# Editing a nanobody against an actinomycete putative kinase

The surface this nanobody covers runs across a helix, the loop that follows it and several neighbouring strands of a putative kinase from Actinomycetes. It mixes nonpolar side chains with charged ones and exposed backbone. All structures and binding outcomes here are computational estimates, and none has been measured.

Target sequence: MTRLLITRGLPASGKTTFARTLQPHVVRVNRDDLRRMLHGRRLYTDRAEAEVSLAQRAAVDALLGRGVSVIVDDTNLRDDAVRRWAATAARHGAGFEVHDFTDVPLEECIRRDAGRDEDDRVGADGIRRMHALYLAGPADGPGV

Starting nanobody: EVQLVESGGGLVQAGGSLRLSCVASGIDLGKDVNAWYRQPPGNERDWVATINAEKTGYADSVKGRFTVSRDNAKNTLYLQMNSLEPEDTATYYCWDLPEMIWGQGTLVTVSS

Here is the predicted structure of the unmutated complex.
Amino acid sequence: MTRLLITRGLPASGKTTFARTLQPHVVRVNRDDLRRMLHGRRLYTDRAEAEVSLAQRAAVDALLGRGVSVIVDDTNLRDDAVRRWAATAARHGAGFEVHDFTDVPLEECIRRDAGRDEDDRVGADGIRRMHALYLAGPADGPGV
Amino acid sequence: EVQLVESGGGLVQAGGSLRLSCVASGIDLGKDVNAWYRQPPGNERDWVATINAEKTGYADSVKGRFTVSRDNAKNTLYLQMNSLEPEDTATYYCWDLPEMIWGQGTLVTVSS
Repeated sequence: MTRLLITRGLPASGKTTFARTLQPHVVRVNRDDLRRMLHGRRLYTDRAEAEVSLAQRAAVDALLGRGVSVIVDDTNLRDDAVRRWAATAARHGAGFEVHDFTDVPLEECIRRDAGRDEDDRVGADGIRRMHALYLAGPADGPGV
Repeated sequence: EVQLVESGGGLVQAGGSLRLSCVASGIDLGKDVNAWYRQPPGNERDWVATINAEKTGYADSVKGRFTVSRDNAKNTLYLQMNSLEPEDTATYYCWDLPEMIWGQGTLVTVSS
């Protein structure tokens, strides 16, 4: 059965370690590797990110269309990310699973990131920003 | 029918050891990817360890303490757990990638 798997979690939460254990049986697609491959370094401009997203979607669609199982090894923290990948899997008749790493504590992710090679490091401020945007609980008015 | 059945869970004191087993029937474990996951009380299911034909891999929290293995003759996946800590308390599940199936789980409780 063809599958689309995705990871979900902060940088340095263990997503890539997990995703690599599925290779070569599951093909890994990762935005940071695409950023480096397409542009020579991690650019974060709107145009560069659009090009990365285009390449990512094309790769995943083509692989699933040929019966190849794929893991999308990214943060996938936006509310619509899970829905969009689930729809992609459905278009190809593929199974869909989310492998969730959001239970890894924020400070642990920051600590692990600090120990990573400089080329892979995101930085504490970036990780805190992602946590605040996507994981810090509901923004339901006065109760914040 | 296709099923995975975990066993070997129980109550153990911190610093102790357990070996979990996952016996498969209706499928052959030795051909692709298998993994152990755990679900701590009140939390999501977390990846623990993976074995495939070429390699093993471990979550950072268990590396050096846990060992995954497969015995193809017995169609059984194992998780050897050493130096157990209270945070290892969870229901442990085995997983088969080709069939996308989970076992029923076996509870491990590590007391301080």

Residues are numbered sequentially along each chain, without an antibody numbering scheme. Each round makes one edit to the incumbent, the best design so far, and is judged against it.

## Round 1: A53V

Binder A53, in CDR2, only grazes target H25. Which direction does predicted binding move with A53V?

Result: Upward, and V53 is carried forward.

Valine rests against H25. Its two extra methyl groups probably close a gap that alanine leaves beside the ring.

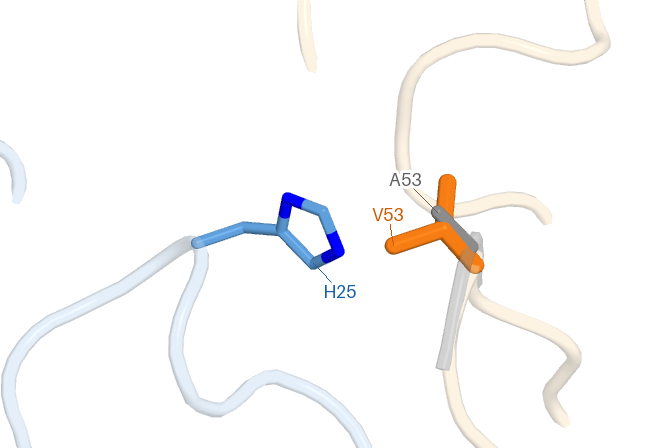
A53V beside target H25, with the old side chain in gray, the new one in orange and target residues in blue. In every panel, a dashed line is a polar contact in that particular model; only those that persist from model to model count as bonds in the text.

## Round 2: E54A

Binder E54, also in CDR2, lies against target P24. Where does the prediction place E54A: stronger binder, weaker binder or no change?

Result: A weaker predicted binder, so E54 stays.

Alanine makes no lasting contact with the target. The carbon stretch of glutamate likely covers the proline ring, which a lone methyl cannot reach.

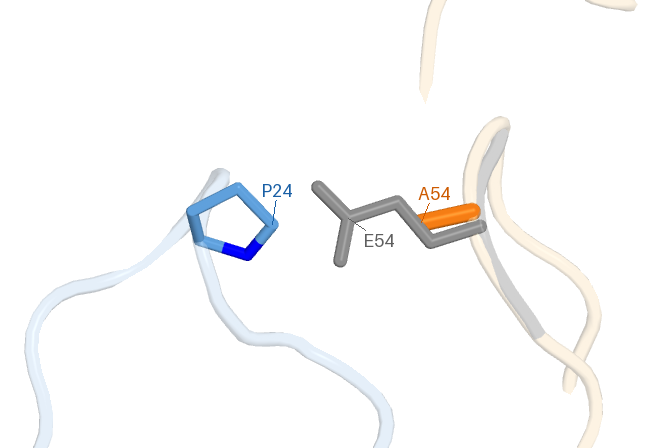
E54A beside target P24.

## Round 3: L97F

Binder L97, in CDR3, contacts target V26. What is the predicted effect of L97F on binding?

Result: Positive, and F97 joins the incumbent.

Phenylalanine touches target R3, H25, V26 and S69. Binder W95 gains contact with target L22 and binder W102 a hydrogen bond to target E97, while binder D32 and V53 lose touch with H25. The broad ring seems to fill this site well enough to outweigh those losses.

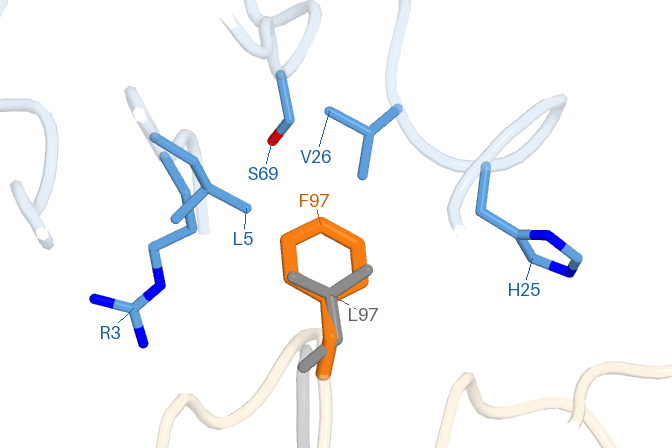
L97F among target R3, L5, H25, V26 and S69.

## Round 4: F97R

Binder F97 now sits among target R3, H25, V26 and S69. Is F97R predicted to be affinity-enhancing, affinity-reducing or affinity-neutral?

Result: Strongly affinity-reducing in the prediction, so F97 stays.

The model finds no reliable placement for this variant, so its contacts are unknown. A positive charge is plausibly unwelcome beside target R3 and the nonpolar V26.

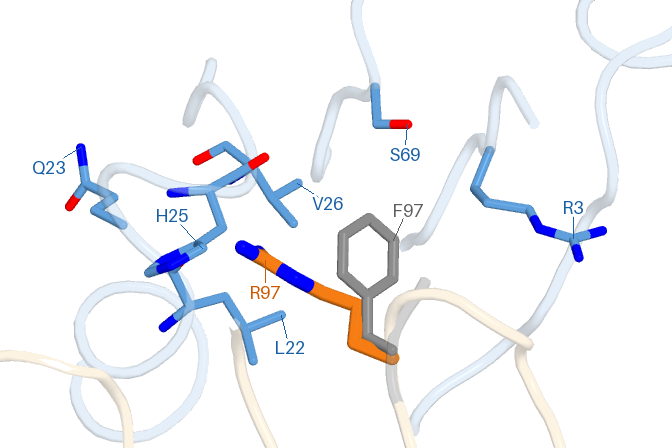
F97R overlaid on the incumbent's pose, with target R3, L22, Q23, H25, V26 and S69.

## Round 5: M100L

Binder M100, in CDR3, lies across target strand residues R3, G95 and E97. Is M100L expected to enhance or reduce affinity?

Result: It is expected to enhance it, and L100 is kept.

Leucine holds on to target R3 and E97 and trades G95 for L5. Its branched tip probably gains a better nonpolar partner in that target leucine.

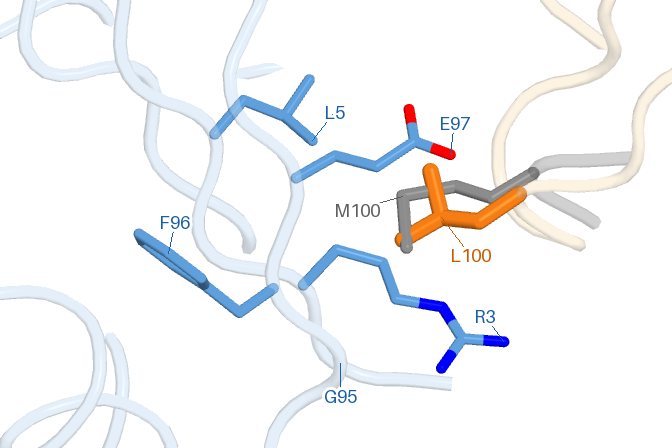
M100L with target R3, L5, G95, F96 and E97.

## Round 6: L100F

Binder L100 touches target R3, L5 and E97. In the model, does L100F disrupt association with the target?

Result: Yes, modelled association is severely disrupted, and L100 stays.

Phenylalanine keeps R3 and E97 but misses L5. Binder W95 loses its contact with target L5 and its hydrogen bond to target E97, and binder K55 loses a bond to the backbone of target Q23. The ring may be too bulky here, unsettling its neighbours.

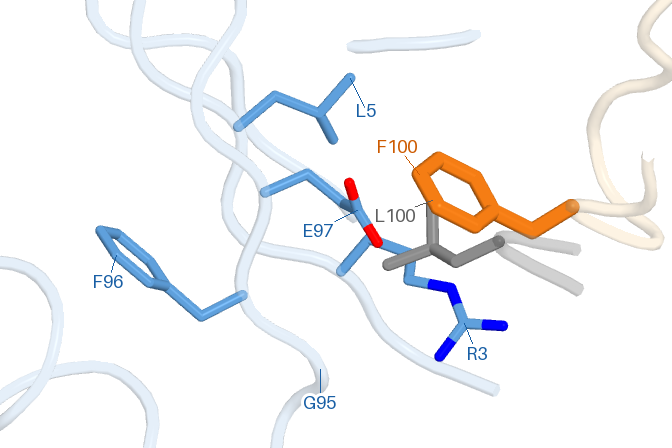
L100F with target R3, L5, G95, F96 and E97.

## Round 7: P98F

Binder P98, in CDR3, hydrogen-bonds through its backbone to target R3. Which way does P98F move predicted binding?

Result: Sharply downward, so P98 stays.

The bond survives, F98 reaches target H25, and binder F97 takes over contact with target L5 from binder L100. These shifts hardly explain so large a drop. Proline's rigidity may be what holds the loop in shape.

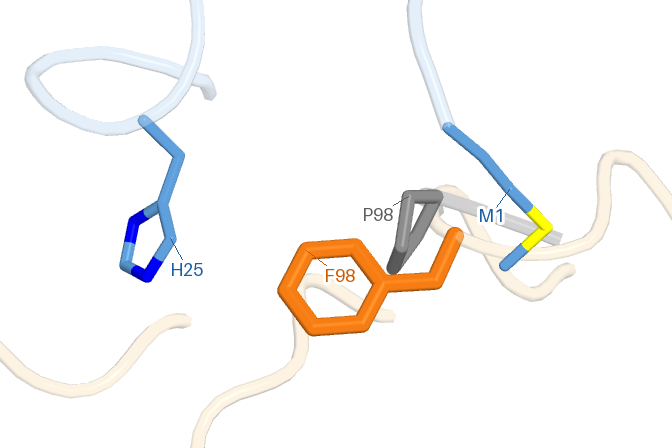
P98F near target M1 and H25.

## Round 8: W95N

Binder W95, in CDR3, touches target L5, L22 and H99 and hydrogen-bonds to target E97. Which bin does the prediction give W95N: stronger, weaker or unchanged?

Result: A much weaker predicted binder, so W95 stays.

No trustworthy arrangement of the complex emerges. Asparagine can donate a hydrogen bond, but it probably lacks the reach and nonpolar surface with which tryptophan spans the target's helix and strands.

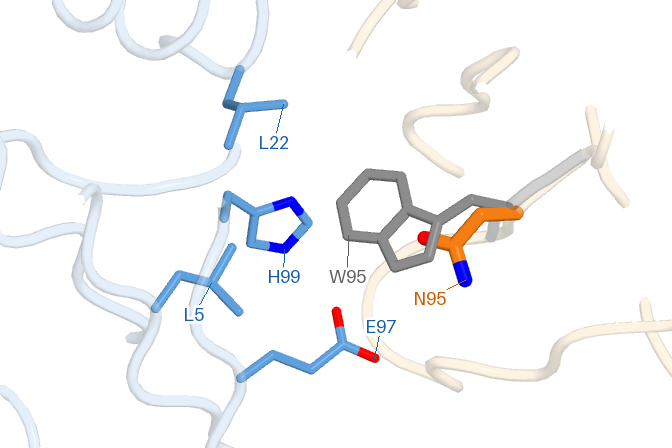
W95N overlaid on the incumbent's pose, with target L5, L22, E97 and H99.

## Round 9: F97L

Binder F97 contacts target R3, V26 and S69, and F97L restores the starting residue, now alongside L100. What verdict describes its predicted effect on binding?

Result: Negative, so F97 stays.

Leucine keeps R3 and V26 but falls short of S69. Binder D32 regains target H25, yet binder L100 loses target L5, and the hydrogen bonds from binder K55 to target Q23 and binder E99 to target R3 disappear. As in round 3, the larger ring appears to seat the binder better.

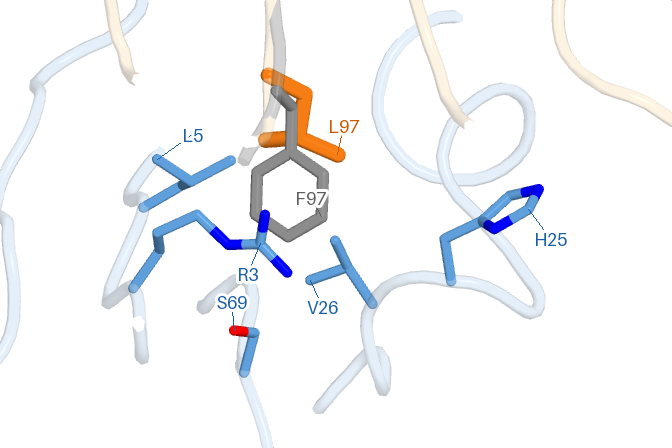
F97L among target R3, L5, H25, V26 and S69.

## Round 10: F97H

F97H puts a different aromatic ring where binder F97 meets target R3, V26 and S69. Is its predicted category affinity-enhancing, affinity-reducing or affinity-neutral?

Result: Predicted to be strongly affinity-reducing, and F97 stays.

The binder's position on the target becomes uncertain. Histidine fares worse than leucine, which suggests that nonpolar character matters more here than having a ring.

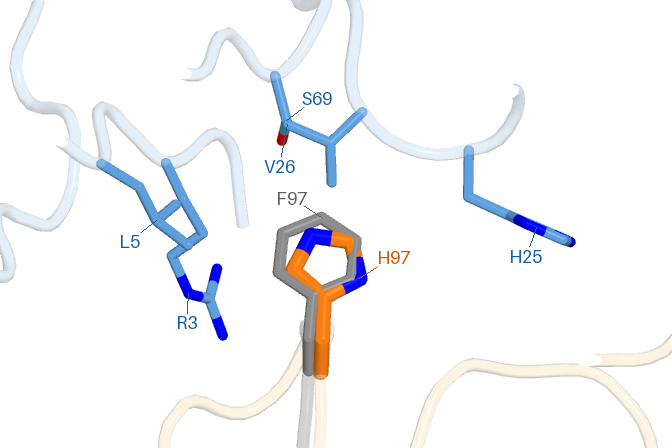
F97H among target R3, L5, H25, V26 and S69.

## Round 11: E99Y

Binder E99, in CDR3, uses its backbone to hydrogen-bond to target R3. Should we expect E99Y to enhance or reduce affinity?

Result: It is expected to enhance affinity, and Y99 enters the incumbent.

Tyrosine preserves the backbone bond and adds contact with target M1. Aromatic rings pair well with methionine, which likely accounts for the gain.

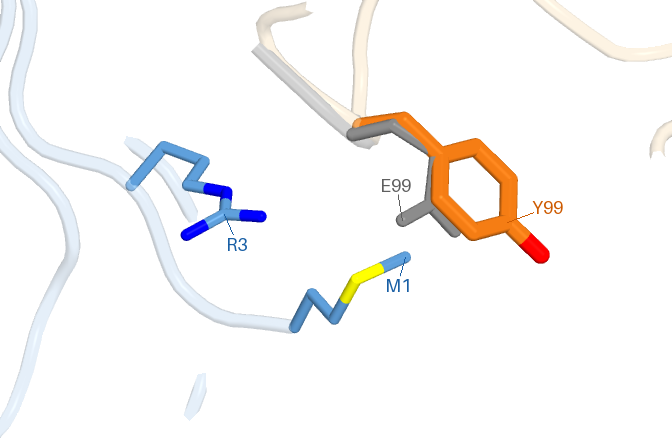
E99Y with target M1 and R3.

## Round 12: K55T

Binder K55, in CDR2, lies along target T21 and hydrogen-bonds to the backbone of target R20 and Q23. Is K55T predicted to disrupt association?

Result: Yes, predicted association suffers, so K55 stays.

Threonine has no consistent target contact, and a new one between binder N43 and target D103 does not compensate. Lysine probably suits this spot because its long chain brings a positive charge to backbone carbonyls at the helix's end.

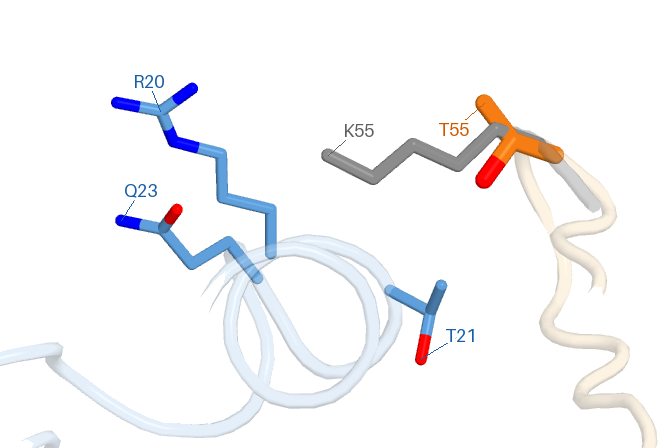
K55T with target R20, T21 and Q23.

## Round 13: Y58N

Binder Y58, in CDR2, just brushes target T17. In which direction does Y58N take predicted binding?

Result: Nowhere; it stays about flat, and the incumbent keeps Y58.

Asparagine is just as marginally in touch with T17. Neither side chain seems to contribute much to the interface.

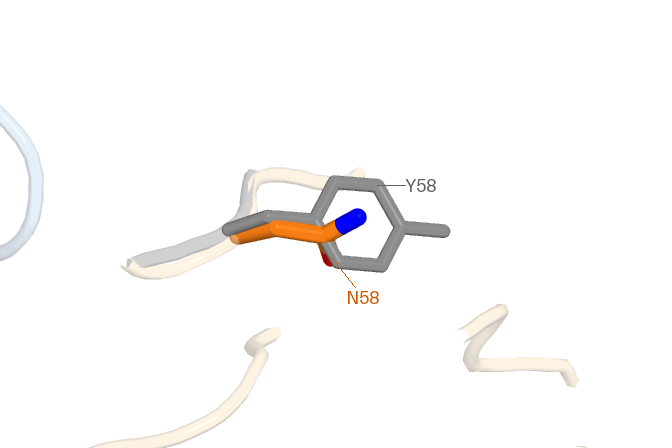
Y58N, with no target residue close enough to be drawn.

## Round 14: V33I

Binder V33, in CDR1, rests on target L22 and H25. Does the model sort V33I as a stronger binder, a weaker binder or no change?

Result: Essentially no predicted change, so V33 stays.

Isoleucine touches the same residues. Binder N43 picks up target D103 and binder F97 picks up target L5, while binder Y99 loses its bond to target R3. The extra carbon appears to fit without adding a net benefit.

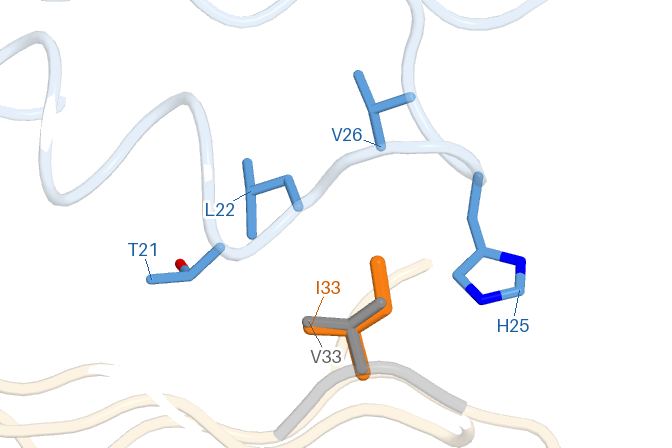
V33I with target T21, L22, H25 and V26.

## Round 15: L100D

Binder L100 nestles among target R3, L5 and E97. How does L100D affect predicted binding?

Result: Negatively, and by a wide margin, so L100 stays.

The prediction settles on no dependable binding position. Although aspartate could in principle pair with target R3, it would also put a negative charge near target E97 and remove the nonpolar cover on L5, which probably costs more.

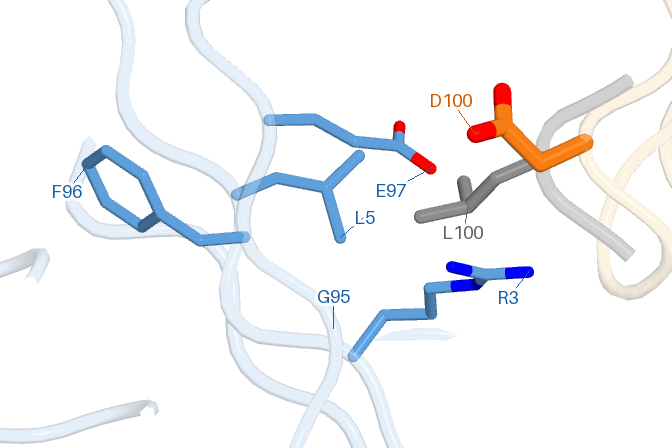
L100D with target R3, L5, G95, F96 and E97.

## Round 16: G57L

Binder G57, in CDR2, makes only glancing contact with target T21. How does the model categorise G57L: affinity-enhancing, affinity-reducing or affinity-neutral?

Result: Strongly affinity-reducing in the model, so G57 stays.

The variant cannot be placed with confidence. Leucine may collide with the target helix, or the binder's backbone may need glycine's flexibility. Either way, a light contact need not mean spare room.

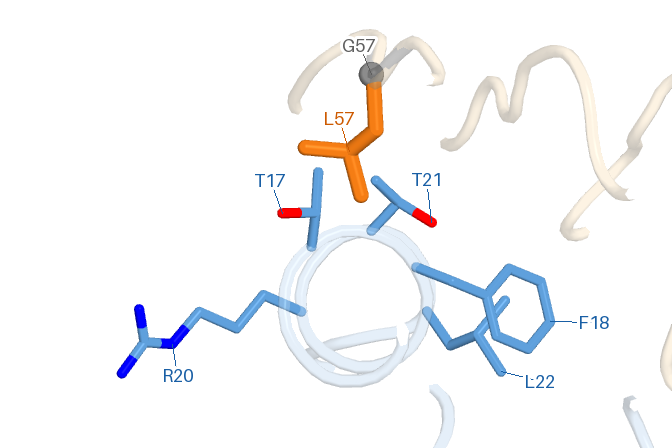
G57L overlaid on the incumbent's pose, with target T17, F18, R20, T21 and L22.

## Round 17: F97K

Binder F97 lies against target R3, H25, V26 and S69. Is F97K expected to be affinity-enhancing or affinity-reducing?

Result: It is expected to be strongly reducing, and F97 stays.

No convincing complex is predicted. Like arginine, lysine probably brings an unfavourable charge close to target R3 while giving up the ring's broad nonpolar face.

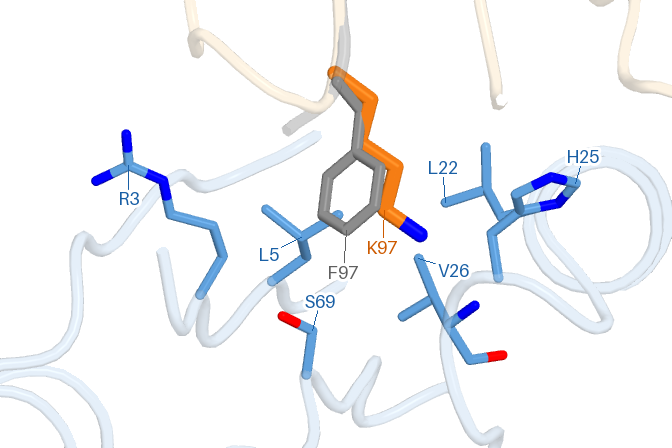
F97K overlaid on the incumbent's pose, with target R3, L5, L22, H25, V26 and S69.

## The resulting design

The best design overall carries A53V, L97F, E99Y and M100L. Its predicted binding is far better than the starting nanobody's, and its interface is modelled with confidence. V53 no longer makes steady contact with the target, so its early benefit may not persist.

Final nanobody: EVQLVESGGGLVQAGGSLRLSCVASGIDLGKDVNAWYRQPPGNERDWVATINVEKTGYADSVKGRFTVSRDNAKNTLYLQMNSLEPEDTATYYCWDFPYLIWGQGTLVTVSS

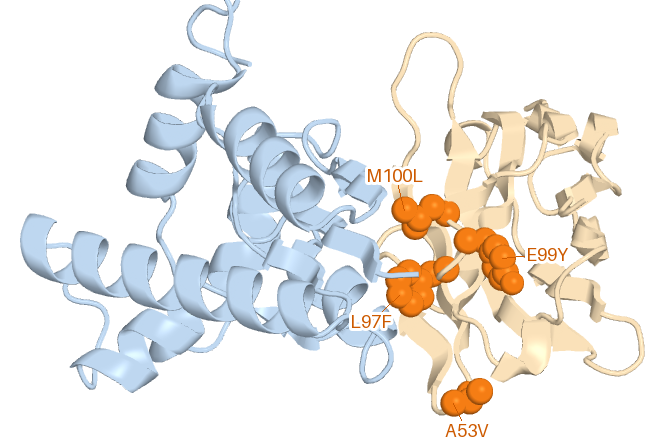
The whole final complex, with the target in pale blue, the binder in pale orange and the side chains that differ from the start as orange spheres.

## What this target wants from a binder

The predictions favour a CDR3 that lays well-fitted, largely nonpolar side chains around target R3, L5, L22 and V26. On the binder, that means tryptophan at 95, which also bonds to target E97, phenylalanine at 97 and leucine at 100. Proline at 98 and tyrosine at 99 touch target M1 while their backbones bond to target R3.

Along the target helix and its following loop, the predictions favour reach at binder 54 and 55, with glutamate against target P24 and lysine bonding to the backbone. Glycine is preferred at binder 57, whereas 33 accepts valine or isoleucine and 58 accepts tyrosine or asparagine.

Other modelled contacts go untested. Binder W47, T50 and N52 meet the helix, Y37 and W102 bond to target H99 and E97 respectively, E44 meets target D103, and D60 forms a salt bridge with target R112.

The predictions argue against charged or polar residues at binder 97, aspartate at 100, shortening 54, 55 or 95, and added bulk at 57, 98 or 100. Phenylalanine is predicted to help at 97 and to hurt badly at 98 and 100, so each side chain has to match its own patch of the target.